Q: The target is a putative XRE family transcriptional regulator from Burkholderiales, with this sequence: MSTFSLALPDEICRELGQRVHDRRVGMNLPASELAARIGVSHRTVLRFEATGKCTLDTFVKILEALGAIEDLQPVLAAPVQSVAEMRERATASTRKRAYRKRTNP

The starting design is a 74-residue minibinder: SGELSNQLDSLFEQFREDPDSPEFRADFESFAEKLIERGAAEIFNEGYPEGIPEFFSENADAILEAVDAIDAAQ

The two are predicted to dock like this:
């Protein structure tokens, strides 16, 4: 288990890049196909996997395409402290927000 | 996607696998010479005081932009 609190930011980025590579390869998904699904160049995917550098928007799209977006949910989330917060979360999960369900490849 | 673009793709893969490999170093040096010849010498003015892997990681965006600019001028 890696300990991010002991790592430099560049080391964390490279670790995330490696994790994306490993998951993509485990799914038998070519980098060119991932790039096409999320609307970026093939080299953008390769650069991310090598260095961990990309825009936040691209990172989110990568996580969605790899089925890992739920892992982002707790990042910076406030702890659930009240019934009102629990109700808001449940309501949000059953309402469709005005998110685009699919971006064109 | 020209020769430089294909070389850059390969460099990203090699760096991810092993930044310290002799193959990565040799391929990077060949690629750098081609970038310098094509007008991107400024990226390399300081050389590699921290080593080639550190340079590649720190300058990946500038390198990609240079390759894109060269391809667009073709």
């Amino acid at each position: 288990m890696s300990t991010f609190s002991l790592a430099l930011p560049d080391e964390i980025c490279r670790e995330l890049g490696q994790r994306v590579h490993d998951r993509r390869v485990g799914m038998n998904l070519p980098a060119s196909e991932l790039a096409a699904r999320i609307g970026v160049s093939h080299r953008t995917v390769l650069r991310f996997e090598a260095t961990g550098k990309c825009t936040l928007d691209t990172f989110v799209k990568i996580l969605e395409a790899l089925g890992a977006i739920e892992d982002l949910q707790p990042v910076l989330a406030a702890p659930v402290q009240s019934v009102a917060e629990m109700r808001e979360r449940a309501t949000a999960s059953t309402r469709k927000r005005a998110y685009r369900k699919r971006t064109n490849p | 996607s020209g020769e430089l673009s294909n070389q850059l793709d390969s460099l990203f893969e090699q760096f991810r696998e092993d930044p310290d490999s002799p193959e990565f170093r040799a391929d990077f040096e060949s690629f750098a010479e081609k970038l310098i010849e094509r007008g991107a010498a400024e990226i390399f003015n300081e050389g590699y005081p921290e080593g080639i892997p550190e340079f590649f990681s720190e300058n990946a965006d500038a390198i990609l932009e240079a390759v894109d600019a060269i391809d667009a001028a073709q």

How does it sit on the target?

A: All structures and outcomes here come from computation, and none reflects a measured affinity. Binder helix 1 makes most of the contacts. Its Asp9 forms a salt bridge with target Arg43, and its Phe12 lies against target Leu46, Arg47 and Ala50. Further along, binder Phe15 meets target Arg14, Ala50 and Thr51, while binder Arg16 rests on target His21, Glu49 and Ala50. Pro19, in a binder loop, also touches target Arg14. From binder helix 4, Asp61 pairs with target Arg47, and Glu58 sits near target Asp10.

Q: What does D9F+R16M do to the binder?

A: The predicted effect is negative, so the starting design remains the baseline, the design each mutant is built on and compared with. Phenylalanine cannot replace Asp9's salt bridge to target Arg43, and methionine lacks the charged tip of binder Arg16. The mutant has no reliable placement on the target, and neither mutation can be blamed alone.

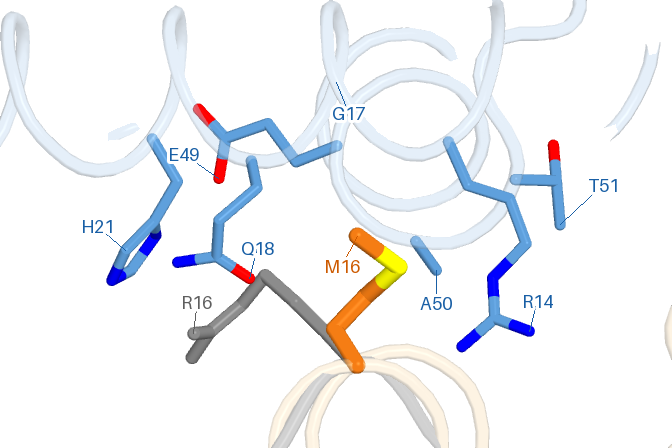
R16M, overlaid on the earlier pose near target His21, Glu49 and Ala50, with the old side chain gray, the new one orange and target residues blue. Each close-up shows one of several predicted models, with close polar atoms joined by dashes; the text goes by what most predictions agree on, which may be fewer bonds.

Q: And D9T+F15K?

A: It ranks worse, and its pose is uncertain. Threonine removes the negative charge facing target Arg43, while lysine replaces an aromatic ring with a positive charge near target Arg14. Either change could plausibly hurt beside those arginines.

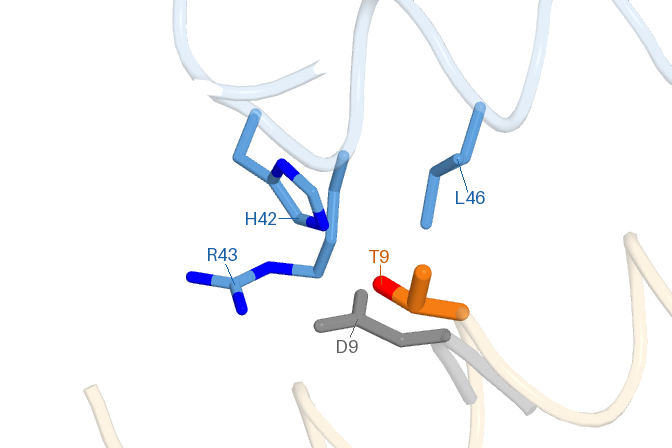
D9T, superimposed on the earlier pose, with target His42, Arg43 and Leu46.

Q: How does S1W+L8I fare?

A: It is predicted to be neutral and is not kept. At the binder's N-terminus, Ser1 grazes target Arg43, and tryptophan finds no lasting partner. In binder helix 1, Ile8 leans on that arginine more than Leu8 does, and Ser5 gains a hydrogen bond to it, but these contacts bring no net gain.

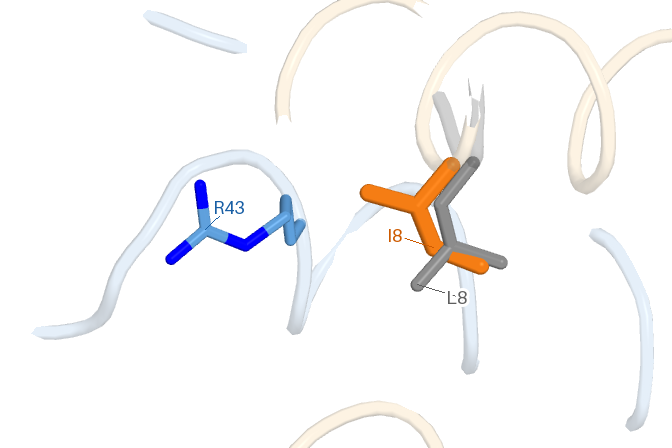
L8I beside target Arg43.

Q: What about F12M alone?

A: Computed binding goes down. The binder's Phe12 ring covers target Leu46, Arg47 and Ala50, and with methionine no dependable pose emerges. A flexible chain is probably a poor substitute for a broad, rigid face on this patch, even though both are hydrophobic.

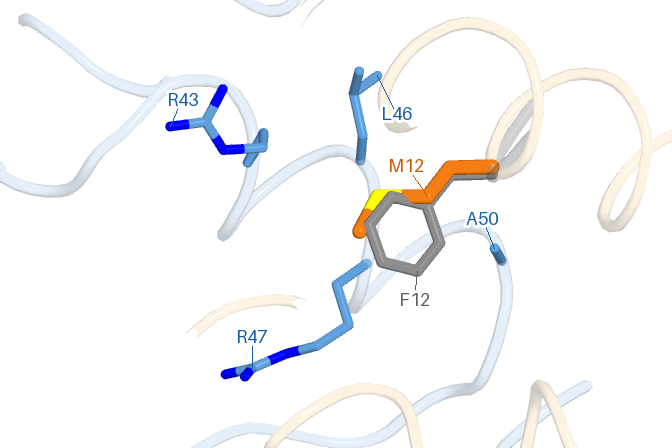
F12M with target Arg43, Leu46, Arg47 and Ala50.

Q: What happens with S57F, in helix 4?

A: The predicted effect is positive, and this mutant becomes the baseline. Binder Ser57 only brushes target Lys53, whereas phenylalanine settles against target Asp10, Arg14, Thr51 and Lys53, with a backbone hydrogen bond to the lysine. Arginine and lysine have long hydrocarbon stems, which may explain why a ring suits such a charged site. Elsewhere, binder Ser5 gains a hydrogen bond to target Arg43, and binder Leu8 packs against the same residue.

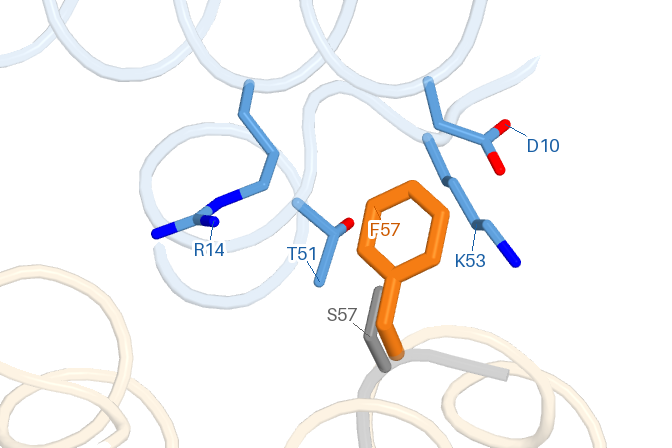
S57F among target Asp10, Arg14, Thr51 and Lys53.

Q: And D61P+D71G, in the same helix?

A: This pair is predicted to be strongly deleterious, and it cannot be placed with confidence. Proline removes the acid paired with target Arg47, while glycine replaces an aspartate that scarcely reaches target Arg43. Both new residues tend to destabilize helices, so the damage may extend to the shape of helix 4.

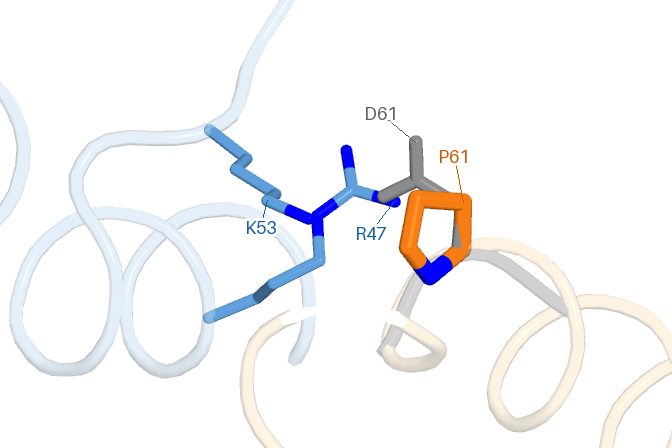
D61P, laid over the earlier pose, near target Arg47 and Lys53.

Q: What does L64E do?

A: Computed binding goes up sharply, and L64E joins S57F in the baseline. Leu64, in binder helix 4, lies against target Arg43 and Arg47 without complementing their charges. Glutamate keeps the packing on Arg43 and forms salt bridges with both, the likely source of the gain. Binder Phe12 also picks up target Arg43. The mutant improves even though target Arg47 loses its contact with binder Ala60 and its salt bridge with binder Asp61.

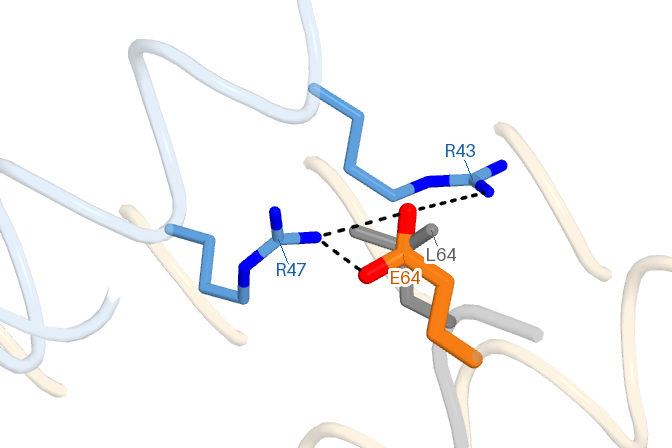
L64E with target Arg43 and Arg47.

Q: How does D9W+F57E compare with that?

A: It ranks far worse, with no trustworthy pose. Tryptophan gives up a salt bridge to target Arg43. Glutamate removes the binder's Phe57 ring and would put a negative charge near target Asp10. The two costs cannot be separated here.

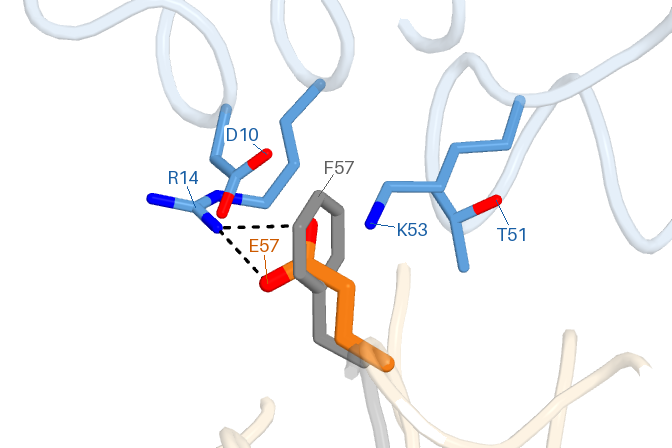
F57E with target Asp10, Arg14, Thr51 and Lys53.

Q: What about D61P by itself?

A: Its predicted effect is negative. In this baseline, binder Asp61 hardly touches target Arg47. Proline makes no stable contact, although binder Glu64 gains some packing on that arginine. With so little contact lost, backbone strain is the likelier explanation, since proline cannot donate a helical hydrogen bond.

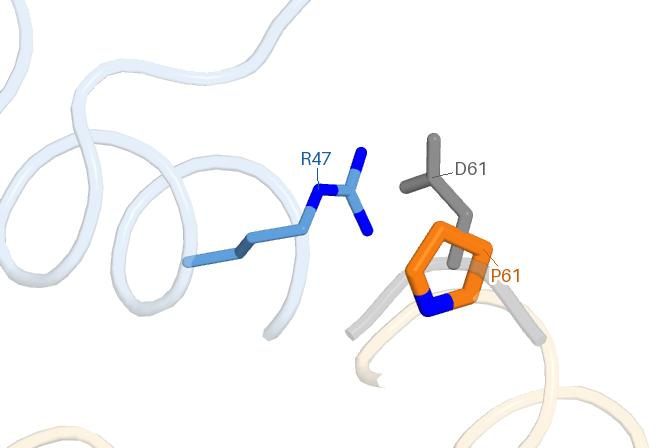
D61P near target Arg47.

Q: And F57R?

A: Computed binding drops steeply. Binder Arg57 still reaches target Asp10, Thr51 and Lys53, even adding a salt bridge to Asp10 and a hydrogen bond to the Thr51 backbone. Binder Phe15 and Pro19 gain contacts with target Thr51 and Arg14, respectively. However, the ring's packing on target Arg14 is gone, and a positive charge now sits near target Lys53. The new bonds apparently cannot make up for that.

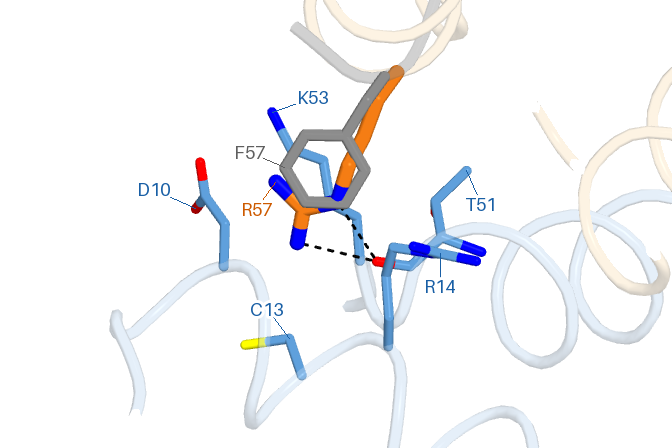
F57R among target Asp10, Arg14, Thr51 and Lys53.

Q: What comes of V67W, further along helix 4?

A: It is predicted to be deleterious. Valine only skims target Arg43, and tryptophan packs against it, but binder Ser5 loses its hydrogen bond to that arginine. The bulky ring may disturb a residue that already has good polar partners.

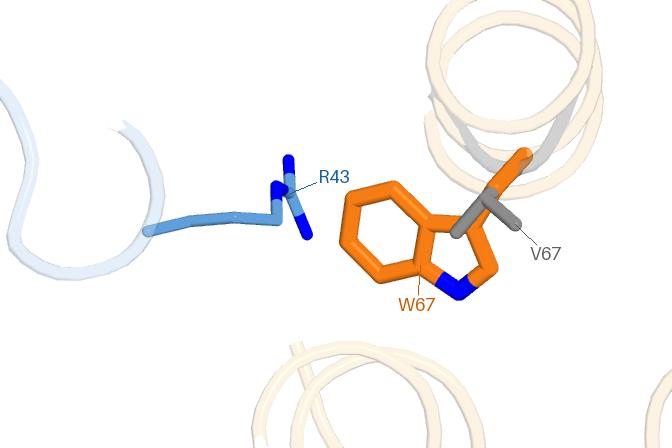
V67W beside target Arg43.

Q: What about F12Y+E17D, in helix 1?

A: Computed binding is essentially unchanged, and the baseline stays. Binder Tyr12 keeps the ring's contacts with target Arg43, Leu46, Arg47 and Ala50, losing Thr51, and neither acid at binder position 17 engages the target steadily. Binder Arg16 trades its hydrogen bond to target His21 for a backbone hydrogen bond to target Gln18 and a salt bridge with target Glu49, while nearing the like charge of target Arg24. Binder Glu54 is no longer close to target Asp10. Tyrosine seems tolerated, at least in this pairing.

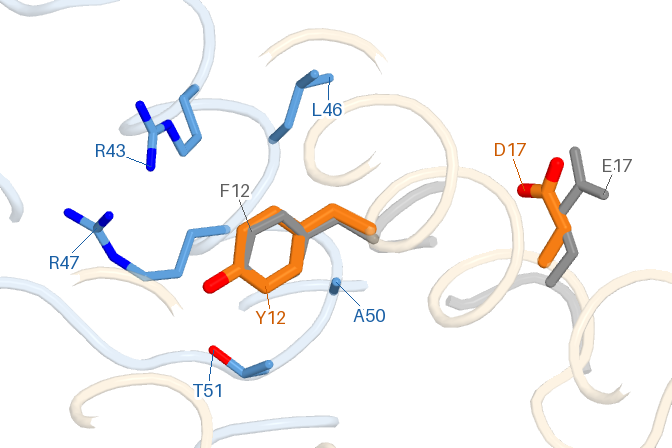
F12Y+E17D with target Arg43, Leu46, Arg47, Ala50 and Thr51.

Q: And F12L?

A: This mutant ranks worse, despite a restored salt bridge from binder Asp61 to target Arg47 and a backbone hydrogen bond between binder Ser5 and target Arg43. Leucine touches the same target residues as tyrosine, so the contacts alone don't explain the difference. Taken with methionine, it suggests that the patch prefers a flat aromatic ring.

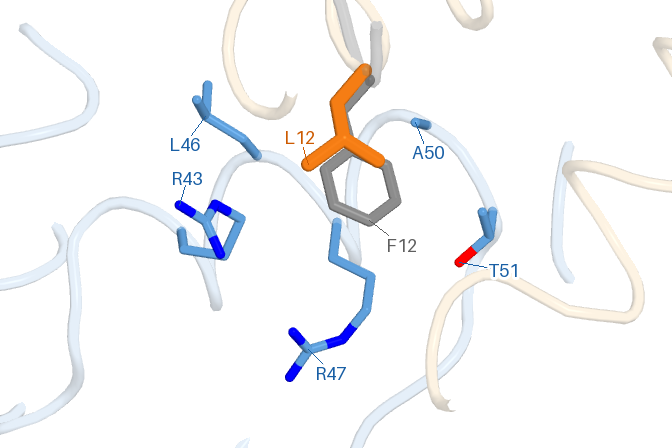
F12L with target Arg43, Leu46, Arg47, Ala50 and Thr51.

Q: What is the effect of E58A+A60S, in helix 4?

A: The pair is predicted to be beneficial, and both mutations enter the baseline. Alanine removes the negative charge that binder Glu58 holds near target Asp10, and serine replaces an alanine with no steady target contact. Both new residues merely graze target Lys53. Relief of repulsion is a reasonable inference, though neither mutation is tested alone.

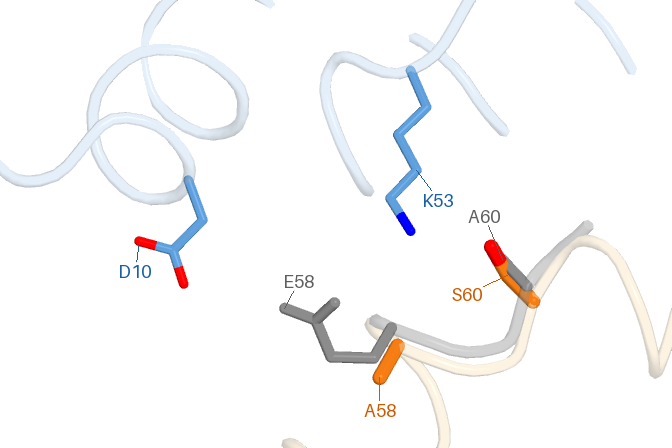
E58A+A60S near target Asp10 and Lys53.

Q: How does R16Q+E64Q do?

A: The predicted effect is strongly negative, and the pose is unresolved. In the baseline, binder Arg16 lies across target Gln18, His21, Glu49 and Ala50, while binder Glu64 bridges target Arg43 and Arg47. Glutamine is shorter than arginine and cannot form glutamate's salt bridges, so both helices may lose an anchor.

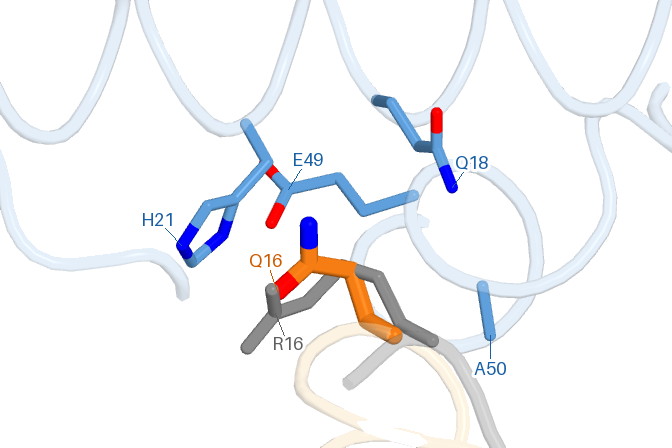
R16Q with target Gln18, His21, Glu49 and Ala50.

Q: And R16M on its own?

A: It ranks far worse. Methionine still touches target His21 and Ala50, but loses the hydrogen bond to His21 and the packing on target Gln18 and Glu49. This isolates binder position 16, where arginine's reach and polar tip appear to supply what a hydrophobic chain cannot.

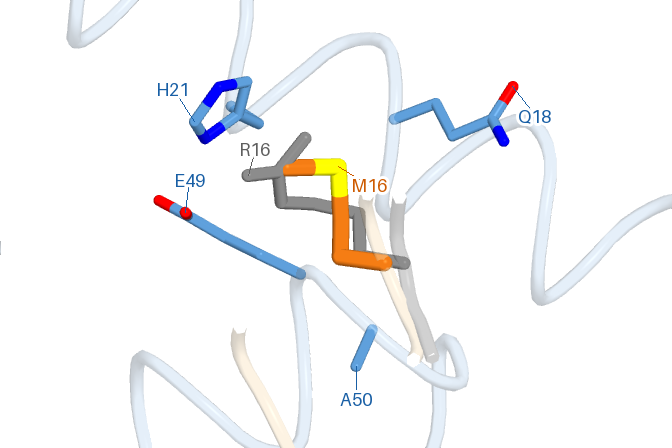
R16M with target Gln18, His21, Glu49 and Ala50.

Q: What does F15L do?

A: Computed binding goes down a long way. Phe15, in binder helix 1, spans target Arg14 and Ala50, whereas leucine loses Arg14 and makes only glancing contact with target Ala50 and Thr51. It is probably too short to fill the space the ring occupies.

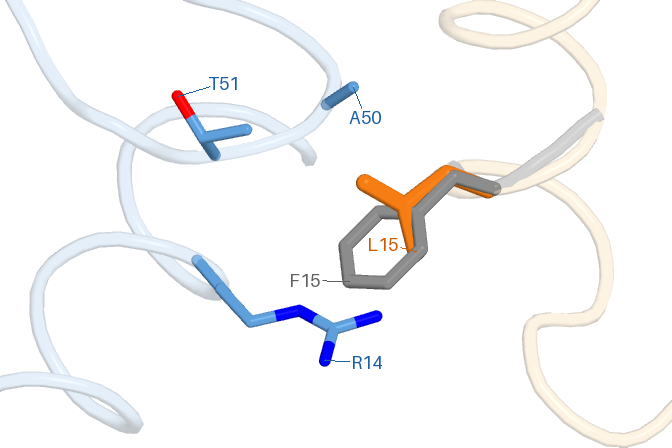
F15L near target Arg14, Ala50 and Thr51.

Q: Which design ranks best overall?

A: The one carrying S57F+E58A+A60S+L64E, which ranks far better than the start and has a confidently predicted interface. Its sequence is: SGELSNQLDSLFEQFREDPDSPEFRADFESFAEKLIERGAAEIFNEGYPEGIPEFFFANSDAIEEAVDAIDAAQ

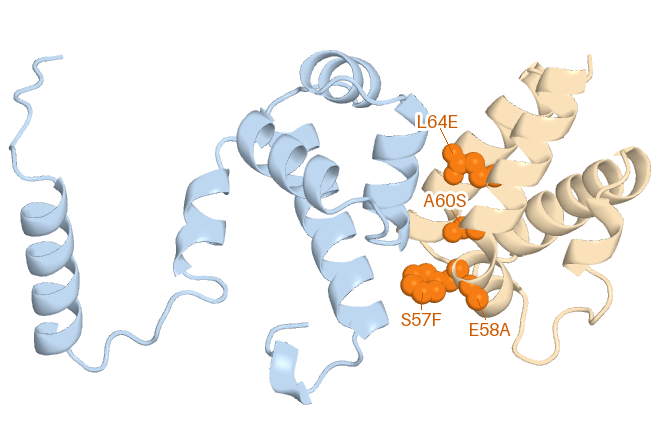
The final complex, with the target pale blue, the binder pale orange and the side chains of S57F+E58A+A60S+L64E as orange spheres.

Q: So what does this target want from a binder?

A: The predictions favor aromatic rings and well-placed charges on two helices. On helix 1, they favor a ring at position 12 over target Leu46, Arg47 and Ala50, phenylalanine at 15 against target Arg14 and Ala50, and arginine at 16 reaching target His21 and Glu49. On helix 4, they favor phenylalanine at 57 against target Arg14 and Lys53, and glutamate at 64 pairing with target Arg43 and Arg47. In the final model, binder Asp9 and Asp68 also form salt bridges with target Arg43, and binder Ser5 hydrogen-bonds to it.

They disfavor swapping those rings for aliphatic or charged side chains, putting methionine at 16, proline in helix 4 or tryptophan at 67, and probably leaving an acid near target Asp10. Extra contacts alone do not reliably raise computed binding, especially when they displace a ring or an existing hydrogen bond.